Interface mutations in a nanobody directed at a tail protein

The starting design was a 118-residue nanobody (VHH), modelled against a tail protein with its binding loops lying across several strands and the neighbouring loops and helical residues.

Target sequence: MAGKNQYDLSNFPYFQYKGRKSNEMGMRILKNMELVVPEPLFNVTDVDGLNRDVVMNRQKYADIDKNFPVRLFKDNEKHIAQSMREVVAWLYSEQEYSPVLFSAYDEYFYKGFPYGGAQALDENVNGLWVDFTIKFKMQPFIFRINGLDERPIRSGQVITNPEEFSSLPIVEFTIPPGSLVDAHFYINGRQFTFDVSSAGTGTFIIDSEDGIAYNKDTMVNVSSDVLITNESYSPFTLDPGRNEINYDGMTNVKITPNWRTLAV

Starting nanobody sequence: DVQLVESGGGLVQPGGSLRLSCVASGFFFSHHSSGWVRQAPGKGLEWVSEINKVYLTYYADSVKGRFAISRDNAKNTLYLQMNRLKPEDTAVYYCARGEPDFGKYHYAGQGTQVTVSS

Backbone model:
Amino acid sequence: MAGKNQYDLSNFPYFQYKGRKSNEMGMRILKNMELVVPEPLFNVTDVDGLNRDVVMNRQKYADIDKNFPVRLFKDNEKHIAQSMREVVAWLYSEQEYSPVLFSAYDEYFYKGFPYGGAQALDENVNGLWVDFTIKFKMQPFIFRINGLDERPIRSGQVITNPEEFSSLPIVEFTIPPGSLVDAHFYINGRQFTFDVSSAGTGTFIIDSEDGIAYNKDTMVNVSSDVLITNESYSPFTLDPGRNEINYDGMTNVKITPNWRTLAV
Amino acid sequence: DVQLVESGGGLVQPGGSLRLSCVASGFFFSHHSSGWVRQAPGKGLEWVSEINKVYLTYYADSVKGRFAISRDNAKNTLYLQMNRLKPEDTAVYYCARGEPDFGKYHYAGQGTQVTVSS
């Protein structure tokens, strides 16, 4: 047998979670991701005289589970149980949705976390490795890495959503000092109004996914000052294809698109 | 108020290691890219490294393979592990928050001095 811990894992597929890579933690993924189709949630209406259902896509799917059988190799200077404790602390110490990136699918990231506990499935006779399964709870959408890029936007500019699903952007804008007039923002003519007299001036962020708005510098919540008239219950979306952006009463407007598509 | 407080600098011999820390406050640290820039004596600012919101890392060619950036969002802290230090790494190192224009940084701290002397 080659010298202890001589396994070079650098060329194997890995996942990255909370800034650490599985292969650098001494783990080999034994089987790549199972393909799992999220269960869609639709409003389905039967209409007399129509040879099909009327279906409304709610952009709402159930979370999925992803199981990864892994092999943890012993470190030269540690008992396998000690190596396992370090992995457990990394994977299971905080359980909230966090970015999960896979080297084999590196244009996108998942939002998820390991859960359900890690139990050793097998350990060889000499304690050189231990096998176990990591179960991830994953949100049903994955997100483009390039959707994280904040983009300056001029009024009248078009942003093209490359995916077949609407995304929930982050919008940043500045209300100039001395302004007392409401500001307006439009995506394909759908409008929100920002109540400047109530919210004040400064730089503000609207996070469409979390449904909050706040002053970027003071952290004061201004969600009640964002008025969406005559539109759906959701804040703003970047619909598939072309999205024309218009605005007035604000400067330094920037959008983080958060392009997303269905996980598998 | 946005605050970035750097620490961990010092004097080290060539080939040595240092770990810099930066504690952030006054903004949602996890919602921003963060990075390190440095200023050598008599020179302008040089970009060193960046880590984004999903923990992807980027390095200047001069430090690639020797430096490792990381973040702990629960502690609002950015780290730079500097290994195999060279005299040309001597600089004041500043922690920076990413700004809406890609590649721009907000500097709020006083920096931490790293001196590599042979």

All structures, and every gain, loss or lack of change described here, were computed rather than measured. Residues are numbered sequentially along each chain, not by an antibody scheme.

In the binder's second complementarity-determining region (CDR2), V54 lay against target P99, F109 and L148, and L56 against target L101 and I145, a nonpolar patch formed by strand and helix residues. Binder Y55 made a backbone hydrogen bond to target Q16 and rested on K18, G19 and P99. In CDR1, F28 met target Y214 and M219. In CDR3, E99 formed a salt bridge with target K216, a loop residue that also lay near the like charge of binder R97. Each mutant was built on and compared with the current lead, initially this design.

1. For V54->W in the binder, the verdict was far worse predicted binding. Valine had fitted against target P99, F109 and L148, whereas the tryptophan mutant could not be placed reliably on the target. The indole ring was probably too bulky for the site, although there were no dependable new contacts to confirm this. The starting design remained the current lead.

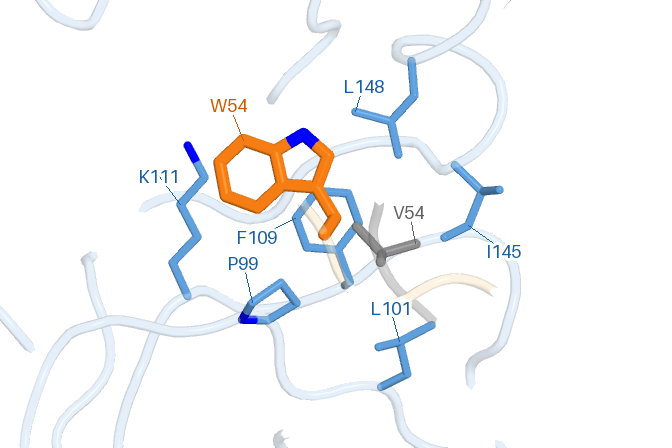
Binder V54->W, with the old side chain in gray, the new one in orange, and target P99, L101, F109, K111, I145 and L148 in blue. Only one of the repeated predictions is pictured each time, with dashes for its possible hydrogen bonds; the description keeps to bonds found in a majority of the models.

2. For H31->K/V54->I, predicted affinity went up. In CDR1, H31 had only grazed target D207 and Y214, while K31 formed salt bridges with target D207 and D210, its long, positive side chain suiting this acidic pair. Binder I54, one carbon larger than valine, kept the earlier nonpolar contacts and also reached target I145. Both changes were plausible contributors, but their effects were not separated. The double mutant became the current lead.

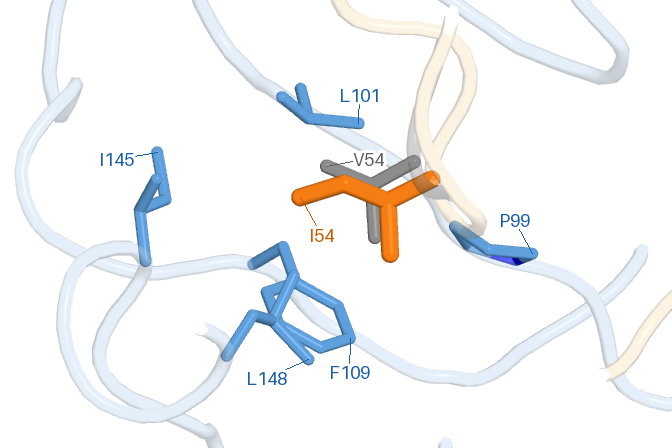
Binder V54->I with target P99, L101, F109, I145 and L148.

3. With G26->M, affinity for the target was expected to decrease. This glycine at the start of CDR1 had lain at the fringe of target loop residues D217, T218 and M219, and methionine merely brushed the last two. Further along CDR1, F28 lost its contacts with target Y214 and M219, and K31 lost its salt bridge with target D207. Adding a side chain may have altered a loop shape that depended on glycine's backbone freedom. G26 was kept.

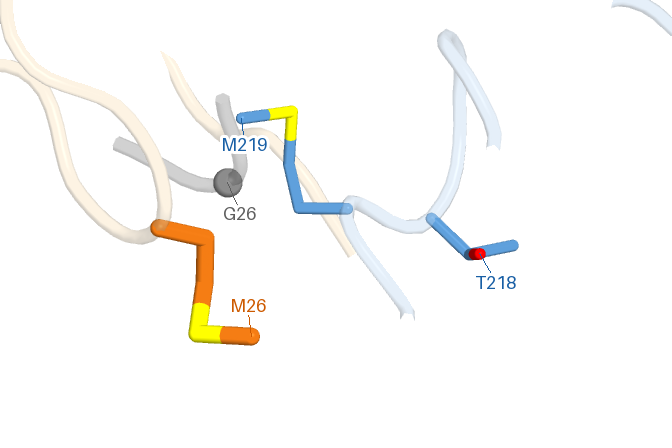
Binder G26->M with target T218 and M219.

4. F28->I was predicted to disfavor complex formation. Phenylalanine had spanned target Y214 and M219, but isoleucine reached only M219. New contacts from binder F27 to target M219 and from binder Y107 to target D217 apparently did not compensate. The broad aromatic ring seemed to suit Y214 better than a shorter, branched side chain, and F28 was retained.

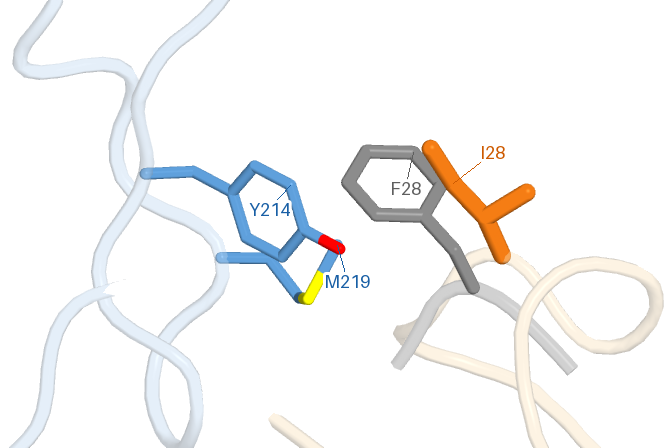
Binder F28->I with target Y214 and M219.

5. L56->D was strongly unfavorable for modelled binding. Leucine had covered target L101 and I145, whereas aspartate made only marginal contact with Q16 and L101. Binder R97 also ceased to rest against target K216, although binder F28 gained contact with target I212 and binder I54 gained a backbone hydrogen bond to target Q16. The likely cost lay in replacing hydrophobic contact with a short, charged group beside a nonpolar surface. The mutation was dropped.

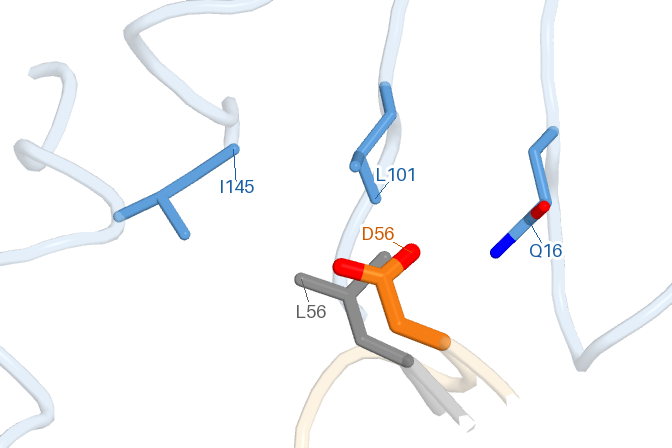
Binder L56->D with target Q16, L101 and I145.

6. The verdict on L56->E/Y58->F was that predicted binding worsened. Glutamate gave up leucine's close fit with target L101 and I145 and only skimmed Q16 and I145. Binder position 58 had no persistent target contact as either tyrosine or phenylalanine. This pointed to an acid at position 56 again being poorly suited, though an effect of Y58->F could not be excluded. Neither mutation was carried forward.

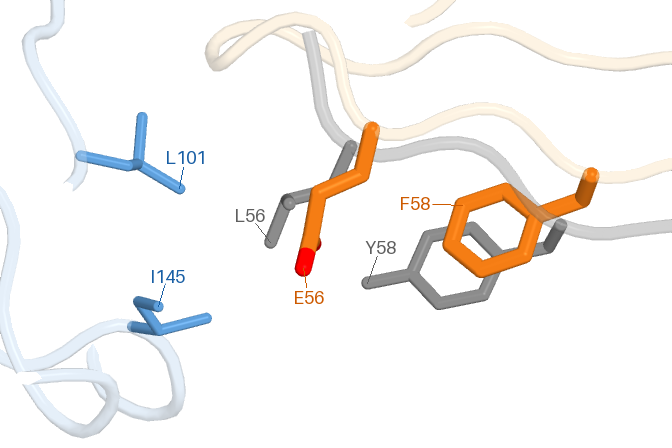
Binder L56->E/Y58->F with target L101 and I145.

7. For G26->E, computed affinity went down. Glutamate made only glancing contact with target M219, and the losses matched those seen with methionine: binder F28 left target Y214 and M219, and binder K31 lost its bridge to target D207. That a charged and a nonpolar side chain caused the same disruption supported a role for glycine in shaping CDR1. The current lead was unchanged.

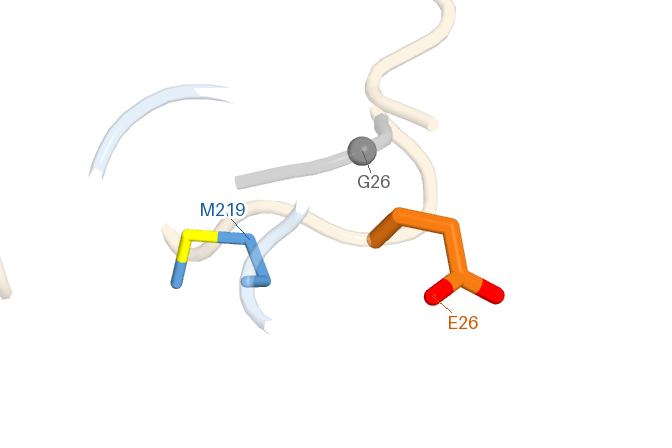
Binder G26->E with target M219.

8. With F28->Y/Y55->Q, affinity was expected to fall. Binder Y28 preserved the ring contacts with target Y214 and M219. Binder Q55 kept the backbone hydrogen bond to target Q16 and the contact with G19, but no longer lay against K18, and binder I54 lost target I145. The visible losses were thus in CDR2, although this mutant alone could not apportion the effect. Both mutations were set aside.

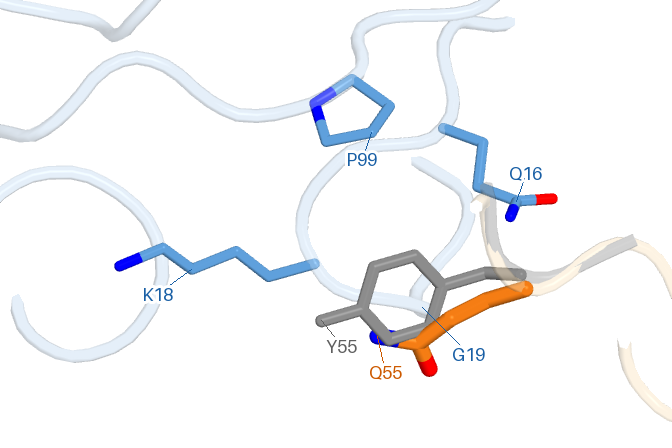
Binder Y55->Q, from the double mutant, with target Q16, K18, G19 and P99.

9. Y55->Q alone was predicted to disfavor formation of the complex. The backbone bond to target Q16 and the contact with G19 again survived, while the contact with K18 disappeared. Tyrosine's flat ring probably offered the lysine's hydrocarbon stem a surface that glutamine could not. This mutation was therefore sufficient for a decline, leaving the effect of F28->Y by itself unresolved. Y55 was retained.

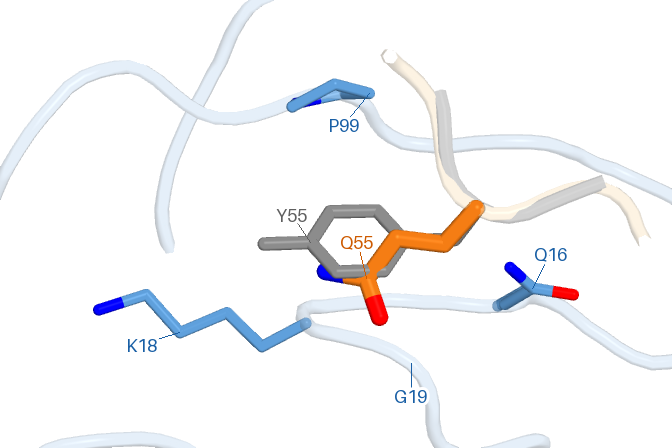
Binder Y55->Q with target Q16, K18, G19 and P99.

10. K53->I/E99->N was about neutral for predicted binding. In CDR2, K53 had sat at the margins of target P99, L148 and I170, and isoleucine settled against L148. Binder position 99 exchanged its salt bridge with target K216 for a hydrogen bond to target E150. A nonpolar gain may have offset an electrostatic loss, or both changes may have mattered little. The pair was not adopted.

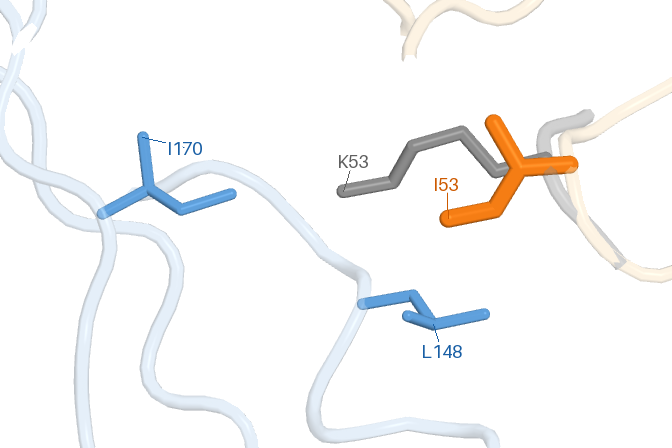
Binder K53->I with target L148 and I170.

11. For H106->D, the verdict was improved binding in the model. This CDR3 histidine had scarcely reached target D217, whereas aspartate formed a salt bridge with target K216. Binder E99 lost its own bridge to K216, so the lysine effectively changed partners. The new pairing may have had better geometry, but the exchange alone did not explain the gain. The mutant became the current lead.

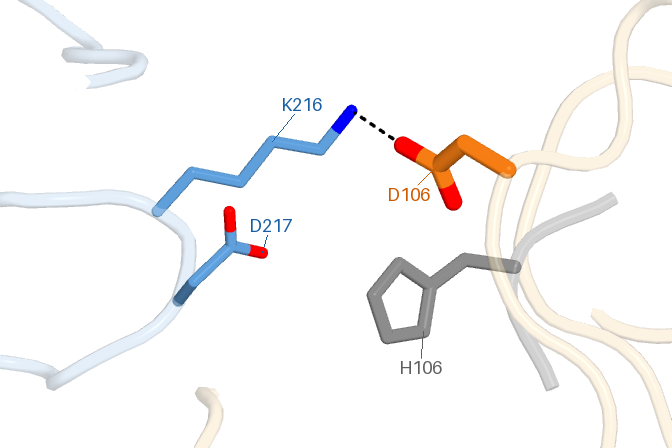
Binder H106->D with target K216 and D217.

12. For F28->V/E99->H, predicted affinity went sharply down. Valine lost target Y214 and kept only a faint contact with M219. Binder E99 had by then been only loosely near target E150, and histidine found no stable partner. Binder V2 also lost contact with target D217, while binder R97 lost both its contact with target K216 and a salt bridge it made with D217 in the current lead. The result fitted a need for a ring at position 28, but the histidine could also have contributed. Neither mutation was kept.

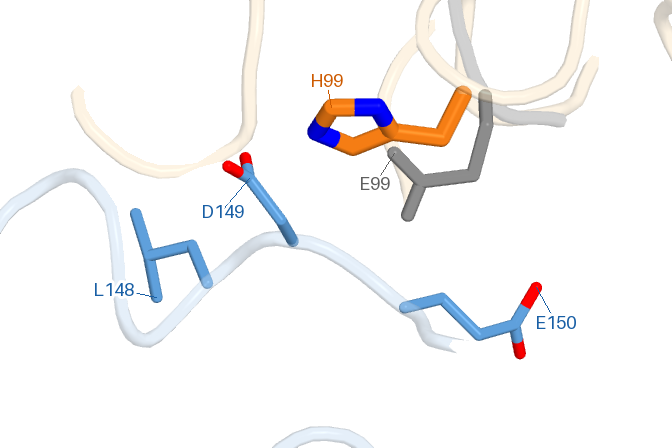
Binder E99->H with target L148, D149 and E150.

13. With I54->L, affinity for the target was expected to decrease. In the current lead, isoleucine touched target P99, L101, F109, I145 and L148. Leucine gained a backbone hydrogen bond to target Q16 but lost L101, and binder L56 lost target I145. Because the two side chains are isomers, the difference probably reflected shape, with branching next to the backbone fitting the patch better. I54 stayed.

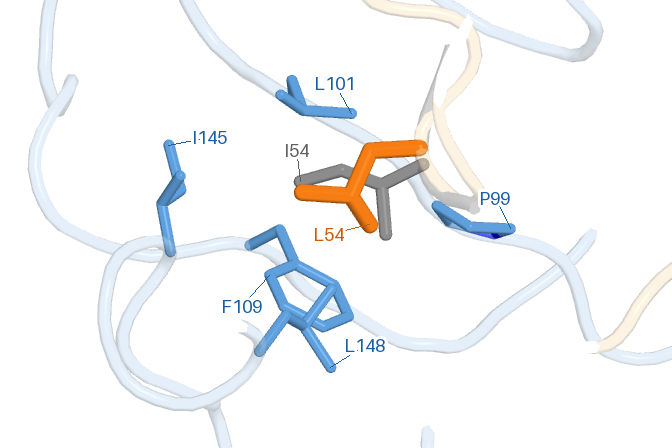
Binder I54->L with target P99, L101, F109, I145 and L148.

14. F102->K was predicted to favor complex formation. Neither residue at this CDR3 position made sustained contact with the target, so the contacts did not explain the result. Lysine may have suited an exposed position better than phenylalanine, but that remained conjecture. The mutation was carried forward.

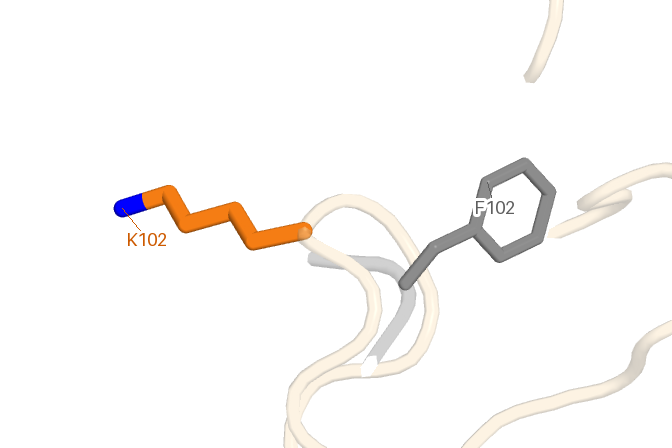
Binder F102->K, with no target residue near enough to be drawn.

The best design overall was mutant 14, which carried H31->K/V54->I/F102->K/H106->D. Its predicted binding ranked far above that of the starting design, and its interface was modelled with confidence.

Final nanobody sequence: DVQLVESGGGLVQPGGSLRLSCVASGFFFSKHSSGWVRQAPGKGLEWVSEINKIYLTYYADSVKGRFAISRDNAKNTLYLQMNRLKPEDTAVYYCARGEPDKGKYDYAGQGTQVTVSS

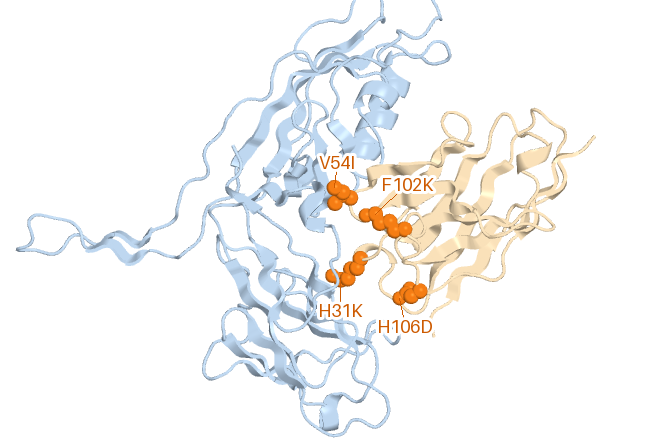
The whole final complex, with the target in pale blue, the binder in pale orange and the side chains that differ from the start as orange spheres.

Against this target, the predictions favored closely fitted nonpolar side chains together with complementary charges. On the patch formed by target P99, L101, F109, I145 and L148, they favored isoleucine at binder position 54 and leucine at 56, with tyrosine at 55 lying against target K18. In CDR1, they favored glycine at 26, an aromatic ring at 28 to span target Y214 and M219, and lysine at 31 facing target D207 and D210, although K31 was introduced only together with I54. In CDR3, the preferred arrangement paired D106 with target K216 and R97 with target D217, with lysine at 102 favored for reasons that were unclear. The changes to avoid, by these predictions, were tryptophan or leucine at 54, glutamine at 55, an acid at 56, a long side chain at 26 and a smaller aliphatic residue in place of the ring at 28.